Side-chain swaps in an antibody Fv against an archaeal Toprim domain-containing protein

The target was a Toprim domain-containing protein from Archaea: MSLSRRKFDYILEHVKRLKELSMECPVIVEGARDEQALRAVGVEGEILKVQTAGSVVEFCEGIAARYDEVILFTDLDSAGKRIGKAVKKYLTDKGVKVDDNTAKRLMYALDTAEAENLSKRFEKACRRFRYP

The starting Fv, with heavy (H:) and light (L:) chains each numbered sequentially, was: VH: QVQLQQPGTDLVKPGASVKLSCKASGYTFTSQTMHWVKQRPGQGLEWIGNIYPGNGASNQNEKFKNKATLTVDKSSSTAYMHLSSLTSEDSAVYYCAIPLESTLYWGQGTTLTVSS VL: DIVMTQSQKFMSTSVGDRVSVTCKASQNVEDDVAWYQQKPGQSPKALIYSASTRRSGVPDRFTGSGSGTDFTLTISDVQSEDLTEYFCEQIYRPTPTFGGGTKLEIK

A model of the two together, with the target as the first chain:
């Protein structure tokens, strides 16, 4: 499917929003390759990796103690959805606000289910539209 | 409709400088990067560089680093390319262009002749 | 810089024929290739982007194909107005580069 200018502007808007939100609350990813992809699109805020904890429960306990809001940026494949659903449920039960819509919108618009591919897809879109 | 207006010709002496213009209309000038491309007769096309009118950021082909300087005037929606120390190698058609539909939309070009 | 090579500078064809213009990149450029048509005395006009996607308004007889290093612009049912020059362009690296051009001539 060809990428329209309107869809590209939508992608740019949501990359900008992700960058702004990341300065106010942490972004949750699965592992280091996902973190690298988010850094490559310009996310400068705190990124927390599920894979650094011994369990999802341990990971979420650390977050609930420190943060009121998080951005959930896990993969959209079946394994990523299971992890994301567990994290979202736990954090929501503890009163933490979870934004998972920014990630879904970006990955859908860039035709990827994996966060680690986000930067490659975004860079290709930027080349197509000659965006500096 | 998008238009990129360039003077048709210019004649200059070797060693002089020239400032080529590209007046844009039909789109938001500050929203698109302006590109410059050189075409010599019988030669291919060479990308010179670009400039983003929104903030003045520019990129330039290393080959043209000491030859071409790109500027914009936002108030007149006009892009400029200054060419210095002109030689016969600079005789060419010079195009301005903007991205449109994932390719370049080109002005009609200015034919520059450097002649003694 | 990535070199884009159009090995045939001239190609002879006839109205109604099918002709293919080739372009080879010095390294993998994925599908980040565009094709332009330039008539004498005119500026280039874009035909194809992303190697195979026609711009709006470009006739169906123009088809782009290829990926990686080898790219082809095919013109089916050549018309008299198609007997002009064609360039490929890569935008994979920050300095875009163009092929040397291929002129289609009447046979």
């Amino acid at each position: 499917m060809s990428l329209s200018r309107r869809k590209f502007d939508y992608i740019l808007e949501h990359v900008k929003r992700l960058k702004e939100l990341s300065m106010e609350c942490p972004v949750i990813v699965e592992g280091a390759r996902d973190e690298q992809a988010l850094r490559a699109v310009g996310v400068e805020g705190e990124i927390l990796k599920v894979q650094t904890a011994g369990s999802v429960v341990e990971f979420c306990e650390g977050i609930a103690a420190r943060y009121d809001e998080v951005i959930l940026f896990t993969d959209l494949d079946s394994a990523g959805k299971r992890i994301g659903k567990a994290v979202k449920k736990y954090l929501t039960d503890k009163g933490v606000k979870v934004d998972d819509n920014t990630a879904k919108r970006l990955m859908y618009a860039l035709d990827t289910a994996e966060a680690e591919n986000l930067s490659k897809r975004f860079e290709k879109a930027c080349r197509r539209f000659r965006y500096p | 409709q998008v238009q990129l207006q360039q003077p048709g010709t210019d004649l200059v002496k070797p060693g002089a400088s020239v400032k080529l213009s590209c007046k844009a209309s039909g789109y938001t000038f500050t929203s698109q990067t302006m590109h410059w491309v050189k075409q010599r007769p019988g030669q291919g096309l060479e990308w010179i560089g670009n400039i983003y009118p929104g903030n003045g950021a520019s990129n330039q082909n290393e080959k043209f680093k000491n030859k071409a300087t790109l500027t914009v005037d936002k108030s007149s929606s006009t892009a400029y390319m200054h060419l210095s120390s002109l030689t016969s190698e600079d005789s060419a058609v010079y195009y301005c262009a903007i991205p449109l539909e994932s390719t370049l939309y080109w002005g009609q070009g200015t034919t520059l002749t450097v002649s003694s | 810089d990535i070199v884009m090579t159009q090995s045939q500078k001239f190609m002879s064809t006839s109205v109604g024929d099918r002709v293919s213009v080739t372009c080879k990149a010095s390294q993998n450029v994925e599908d980040d290739v565009a094709w332009y048509q330039q008539k004498p005395g005119q500026s280039p006009k874009a035909l194809i982007y992303s190697a195979s996607t026609r711009r709006s308004g470009v006739p169906d007889r123009f088809t782009g194909s290829g990926s990686g290093t080898d790219f082809t612009l095919t013109i089916s049912d050549v018309q008299s107005e198609d007997l002009t020059e064609y360039f490929c362009e890569q935008i994979y690296r920050p300095t875009p580069t163009f092929g040397g051009g291929t002129k289609l001539e009447i046979k």

All structures, and all verdicts on whether a swap strengthened, weakened or preserved binding, were computed rather than measured.

Modeling suggested that isoleucine in place of H:Leu104 and serine in place of L:Glu30 loosened binding relative to the starting design. The leucine had rested against target Arg130, and the glutamate had formed salt bridges with target Lys124 and Arg127. The variant could not be placed reliably, but a short, neutral serine could not have kept those charge pairs.

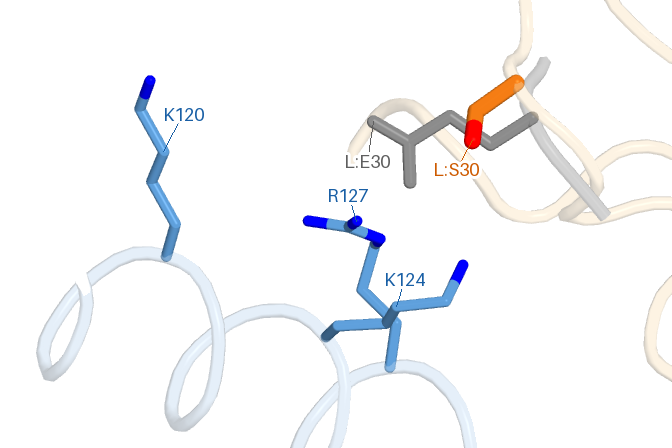
Serine in place of L:Glu30 near target Lys120, Lys124 and Arg127, with the old side chain gray, the new one orange and target residues blue. Throughout, dashed lines are the polar contacts of just the one model drawn; a bond that most other predictions lack is treated as absent in the text.

Given isoleucine in place of H:Leu104 and proline in place of L:Asp32, the variant was expected to fall short of the running best, still the starting design. No dependable pose emerged. Proline removed an acid that had paired with target Lys124 and Arg127 and may have strained the loop, although the isoleucine shared with the previous variant could also have been responsible.

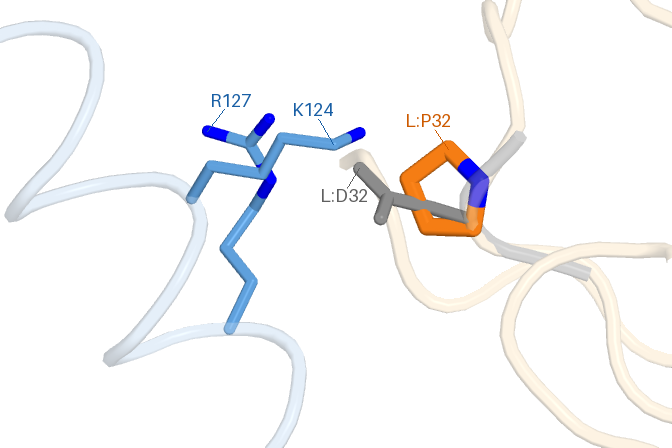
Proline in place of L:Asp32, laid onto the earlier design's pose beside target Lys124 and Arg127.

With tryptophan in place of L:Glu30 and aspartate in place of L:Glu89, the Fv likely ranked below the running best in predicted binding. Its position on the target was uncertain. Tryptophan offered no charge to target Lys124 and Arg127, while aspartate, one carbon shorter than glutamate, may have struggled to keep the salt bridge to target Arg130.

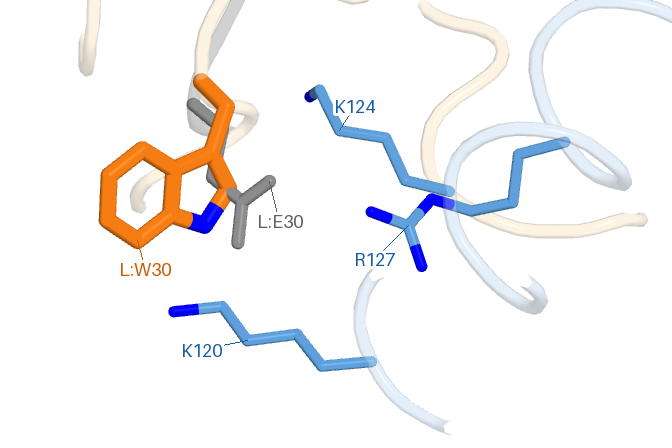
Tryptophan in place of L:Glu30, laid onto the earlier design's pose beside target Lys120, Lys124 and Arg127.

For the variant with aspartate in place of H:Glu101 and arginine in place of L:Ser50, predicted affinity increased, and both swaps were carried forward. Their own contacts did not readily explain this. Neither acid touched the target steadily, and the arginine lay against target Arg128, which serine had only grazed, adding contact but bringing like charges together. Elsewhere, H:Thr33 and H:His35 gained hydrogen bonds to the backbone of target Arg130, and H:Thr33 met target Pro132, while L:Asp31 and L:Asp32 lost their salt bridges to target Lys124. A better fit around the target's C-terminal loop may have outweighed the losses.

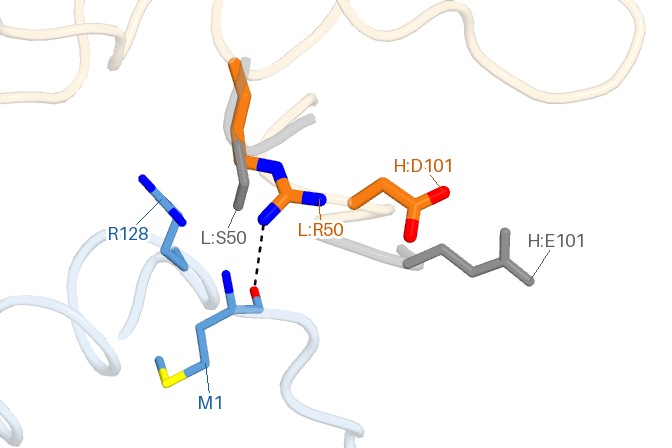
Arginine in place of L:Ser50 and aspartate in place of H:Glu101, with target Met1 and Arg128.

The predicted effect on binding of glycine in place of H:Ser31, arginine in place of H:Tyr52, lysine in place of H:Ser58 and methionine in place of L:Pro96 was strongly negative. H:Ser31 had hydrogen-bonded through its backbone to target Arg5, while H:Ser58 and L:Pro96 had made only marginal contact. H:Tyr52 had covered target Leu12, Tyr131 and Pro132, a largely nonpolar patch probably ill suited to arginine. Without a trustworthy pose, the swaps could not be untangled.

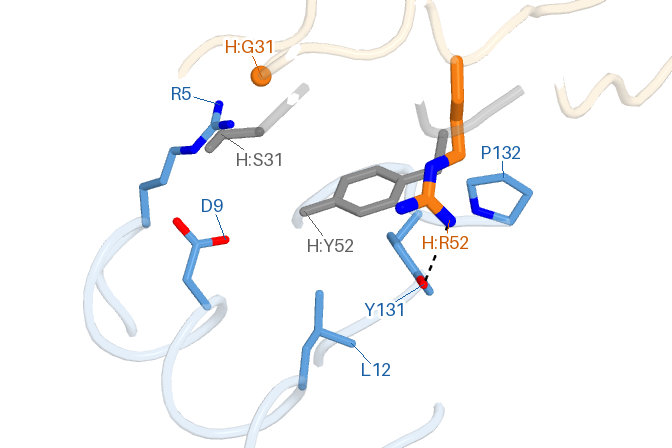
Arginine in place of H:Tyr52 and glycine in place of H:Ser31, with target Arg5, Asp9, Leu12, Tyr131 and Pro132.

Carrying asparagine in place of H:Ser58 and histidine in place of H:Ser102, the Fv was impaired in predicted binding relative to the running best. Asparagine skimmed target Pro132 as serine had. H:Ser102 had hydrogen-bonded to the backbone of target Arg128 and, through its own backbone, to target Arg130, whereas histidine merely brushed target Leu3. New hydrogen bonds from L:Tyr36 to target Arg130 and from the L:Tyr92 backbone to target Arg127 apparently did not compensate.

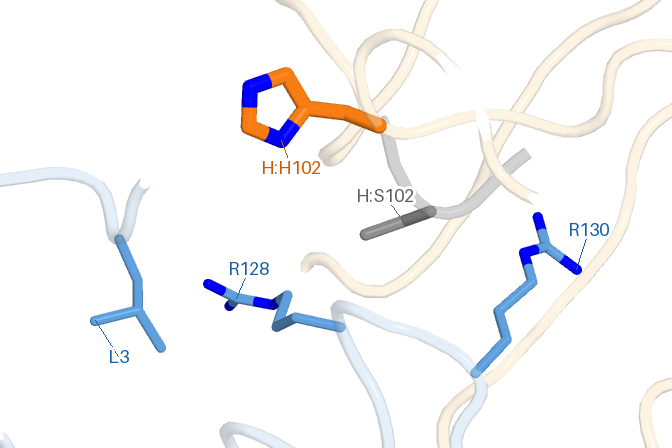
Histidine in place of H:Ser102, with target Leu3, Arg128 and Arg130.

Modeling suggested that methionine in place of H:Leu104, glutamine in place of L:Glu30, leucine in place of L:Ile91 and tryptophan in place of L:Tyr92 greatly loosened binding versus the running best. H:Leu104 and L:Ile91 had lain against target Arg130, while L:Tyr92 had touched target Arg127 and L:Glu30 had paired with its charge. The new arrangement was unresolved, but removing an acid while reshaping the surfaces around both arginines may have been too disruptive.

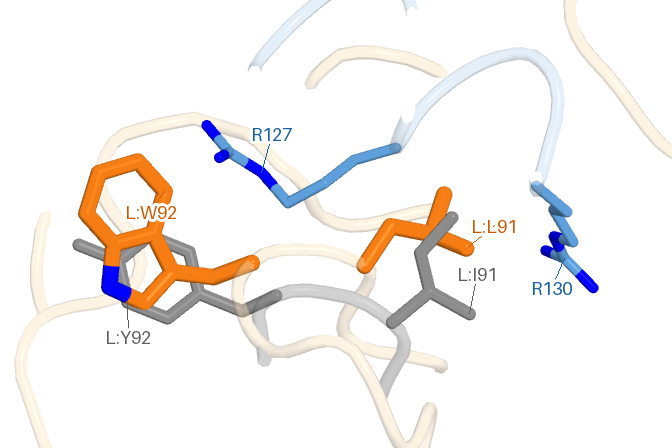
Leucine in place of L:Ile91 and tryptophan in place of L:Tyr92, with target Arg127 and Arg130.

Given glutamate in place of H:Leu104 and asparagine in place of L:Asp32, the variant was expected to fall far short of the running best. It had no reliable placement. Asparagine kept the aspartate's shape but lacked the charge behind its salt bridges to target Arg127 and Arg128. Glutamate complemented target Arg130 in principle, but burying a charge where leucine had provided nonpolar contact may have been costly.

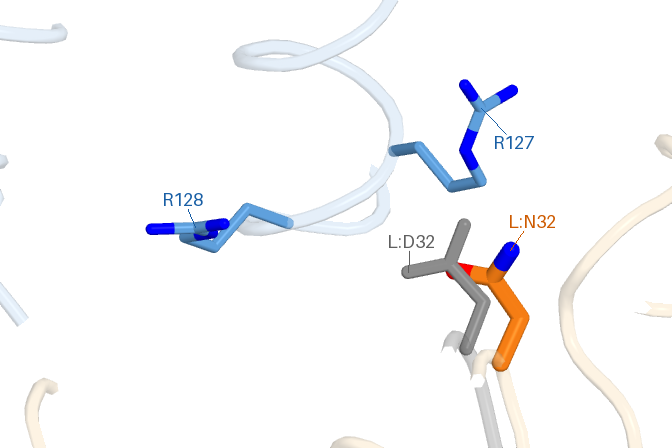
Asparagine in place of L:Asp32, with target Arg127 and Arg128.

With serine in place of H:Thr33 and valine in place of L:Tyr92, the Fv likely ranked above the running best in predicted binding, and both swaps were kept. Serine preserved the hydrogen bond to the backbone of target Arg130 but gave up contact with target Pro132, and valine still leaned on target Arg127. L:Asp31 and L:Asp32 regained their salt bridges to target Lys124, and L:Asp32 settled against target Arg127, although H:His35 lost its bond to the target backbone. The smaller side chains may have let the light-chain acids approach more closely.

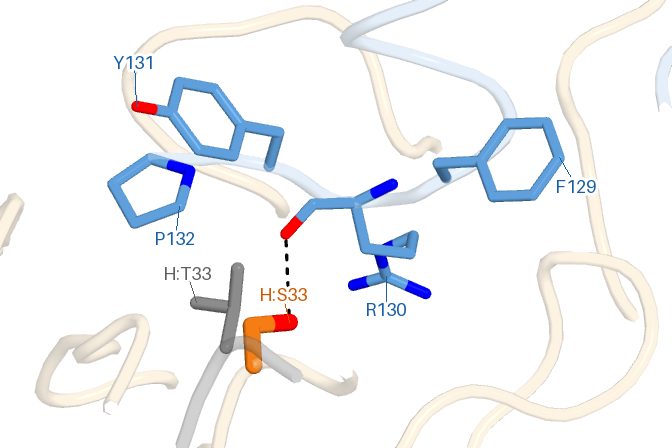
Serine in place of H:Thr33, with target Phe129, Arg130, Tyr131 and Pro132.

For the variant with histidine in place of H:Asn59 and lysine in place of H:Ser102, predicted affinity decreased from that of the running best. Histidine scarcely reached target Pro132, against which asparagine had sat. Lysine lost the serine's hydrogen bonds with target Arg128 and Arg130 and only grazed the latter. Like histidine at this position earlier, it was probably too large, and its charge was a poor match for arginines.

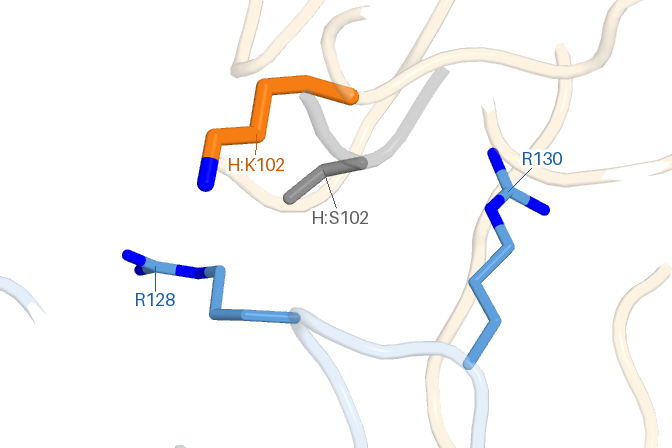
Lysine in place of H:Ser102, with target Arg128 and Arg130.

The predicted effect on binding of tyrosine in place of H:Ser31, valine in place of H:Gln32, lysine in place of H:Gly54 and glycine in place of H:Pro99 was positive, and this variant became the running best. Where H:Gly54 had made no lasting contact, lysine formed salt bridges with target Asp9 and Glu13. H:Ser31 had rested on target Arg5; tyrosine bonded to it through the backbone and also lay against target Asp9. Valine met target Arg5 more fully than glutamine had, and H:Gly99 traded proline's contact with target Arg130 for a backbone hydrogen bond to target Arg5.

Elsewhere, H:Ser33 and H:His35 gained bonds to the backbone of target Phe129 and Arg130, respectively. H:Asp101 took over from L:Asp31 and L:Asp32 in pairing with target Arg128, and H:Ser102 lost its backbone bond to target Arg130. Fuller engagement of the target's N-terminal helix plausibly drove the gain, though no swap was tested alone.

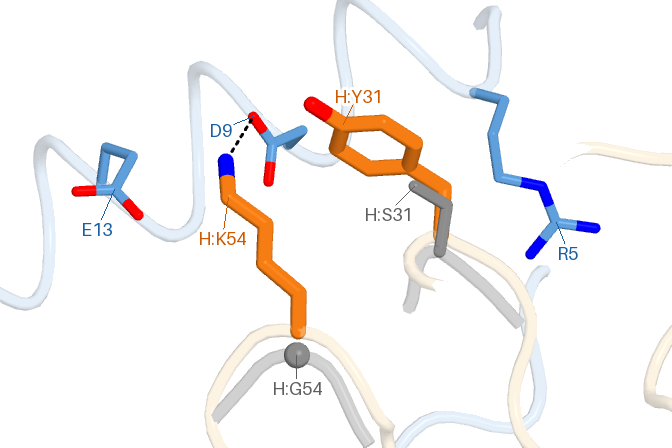
Tyrosine in place of H:Ser31 and lysine in place of H:Gly54, with target Arg5, Asp9 and Glu13.

Carrying tyrosine in place of H:Val32, threonine in place of H:Ser58, glutamate in place of H:Ser102 and aspartate in place of L:Glu30, the Fv was impaired in predicted binding relative to the running best. Tyrosine and threonine kept their predecessors' contacts. Glutamate touched target Arg128 but lost the backbone-to-backbone hydrogen bond with it, and aspartate, apparently too short, lost the salt bridges to target Lys124 and Arg127. H:Tyr52 gained a hydrogen bond to target Asp9, but H:Tyr31 left that residue, and the newly gained H:Ser33 and H:His35 bonds disappeared.

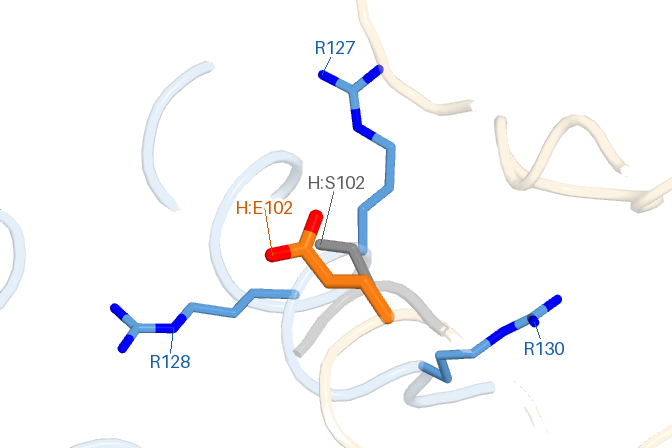
Glutamate in place of H:Ser102, with target Arg127, Arg128 and Arg130.

Modeling suggested that glutamine in place of H:Tyr52 and aspartate in place of H:Ser58 sharply loosened binding versus the running best. No credible pose was found. Since the serine had only skimmed target Pro132, the likelier cause was removing the aromatic ring from target Leu12, Tyr131 and Pro132. Glutamine, like arginine before it, offered a poor substitute for that broad nonpolar face.

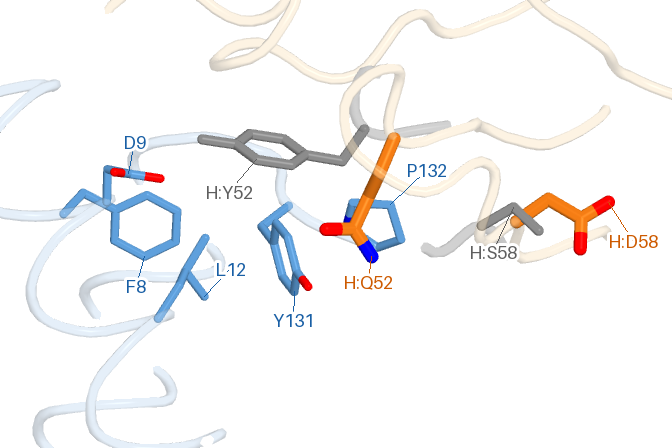
Glutamine in place of H:Tyr52 and aspartate in place of H:Ser58, laid onto the earlier design's pose beside target Phe8, Asp9, Leu12, Tyr131 and Pro132.

Given tryptophan in place of H:Ser33, aspartate in place of H:Gly99, phenylalanine in place of H:Leu100 and proline in place of L:Ile91, the variant was expected to fall far short of the running best. The serine had bonded to the backbone of target Phe129 and Arg130, and the glycine to target Arg5. The isoleucine had supported target Arg127 and Arg130, while the leucine had made only glancing contacts. Added bulk may have crowded the site, but the modeled complex was too uncertain to show it.

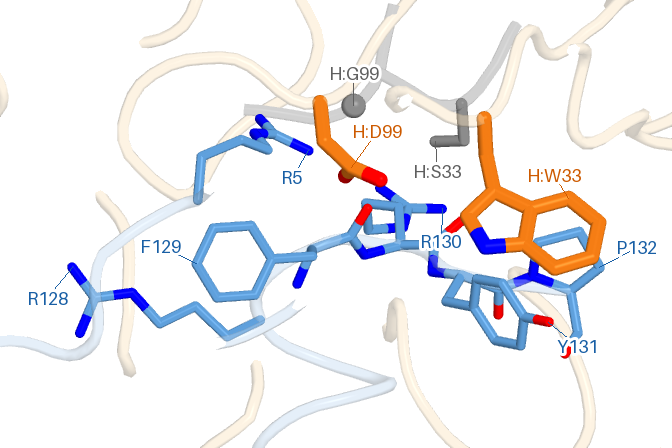
Tryptophan in place of H:Ser33 and aspartate in place of H:Gly99, laid onto the earlier design's pose beside target Arg5 and Arg128 through Pro132.

With phenylalanine in place of H:Ser33 and glutamine in place of L:Asp32, the Fv likely ranked far below the running best in predicted binding. Its contacts could not be assigned, but either swap could have hurt. Phenylalanine put a large ring where a small hydroxyl had met the target backbone, and glutamine removed a charge paired with target Lys124 and Arg127.

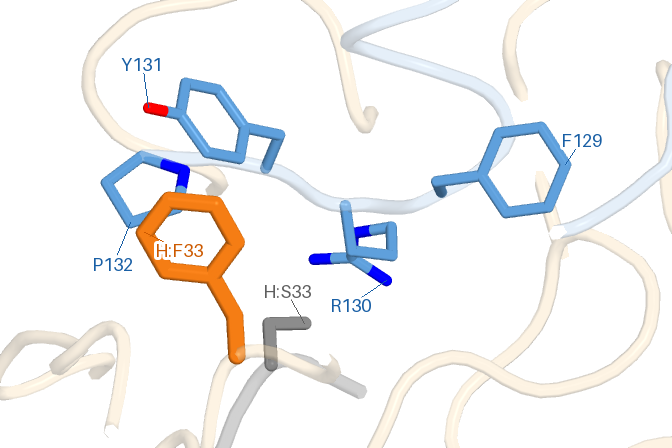
Phenylalanine in place of H:Ser33, laid onto the earlier design's pose beside target Phe129 through Pro132.

For the variant with valine in place of H:Gly99 and leucine in place of L:Glu30, predicted affinity decreased steeply from that of the running best. Its pose was also unreliable. Leucine could not form the glutamate's salt bridges with target Lys124 and Arg127, and branched valine may have disfavored the backbone shape through which glycine had bonded to target Arg5.

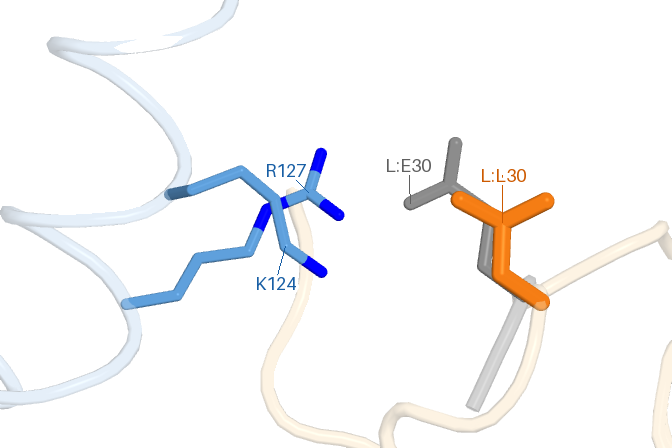
Leucine in place of L:Glu30, laid onto the earlier design's pose beside target Lys124 and Arg127.

The best design overall carried H:Tyr31, H:Val32, H:Ser33, H:Lys54, H:Gly99, H:Asp101, L:Arg50 and L:Val92. It had a confidently modeled interface and was predicted to bind far better than the start. Its sequence was: VH: QVQLQQPGTDLVKPGASVKLSCKASGYTFTYVSMHWVKQRPGQGLEWIGNIYPKNGASNQNEKFKNKATLTVDKSSSTAYMHLSSLTSEDSAVYYCAIGLDSTLYWGQGTTLTVSS VL: DIVMTQSQKFMSTSVGDRVSVTCKASQNVEDDVAWYQQKPGQSPKALIYRASTRRSGVPDRFTGSGSGTDFTLTISDVQSEDLTEYFCEQIVRPTPTFGGGTKLEIK

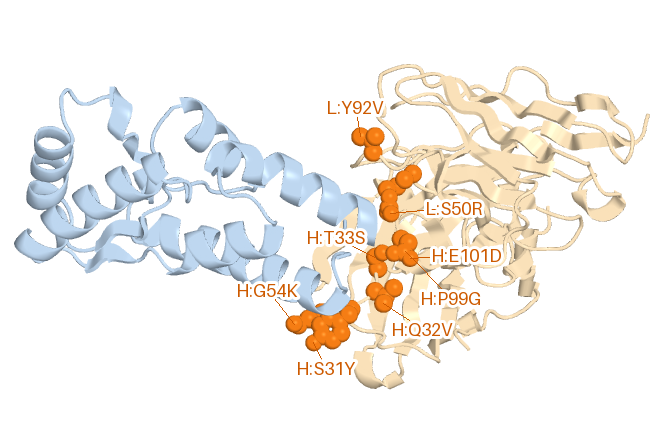
The whole final complex, with the target pale blue, the binder pale orange and the side chains that differ from the start as orange spheres.

Because swaps always came in groups, the preferences at single positions remained inferences. The predictions favored acids facing the target's basic C-terminal region: L:Glu30, L:Asp31 and L:Asp32 around target Lys124 and Arg127, H:Asp101 at target Arg128, and L:Glu89 at target Arg130. Aliphatic H:Leu104, L:Ile91 and L:Val92 supplied nonpolar contact around target Arg127 and Arg130. Positive charges found partners where the target was acidic, with H:Lys54 at target Asp9 and Glu13 and L:Arg93 at target Glu123.

The predictions also favored an aromatic H:Tyr52 over target Leu12, Tyr131 and Pro132, and small residues where backbone hydrogen bonds formed, namely H:Ser33, H:Gly99 and H:Ser102. H:His35 and H:Asn50 helped hold the backbone of target Arg130, while H:Tyr31 and H:Val32 engaged target Arg5. They disfavored variants that enlarged those small residues, neutralized L:Glu30 or L:Asp32, shortened L:Glu30 or L:Glu89, replaced H:Leu104, or traded the H:Tyr52 ring for a flexible polar side chain.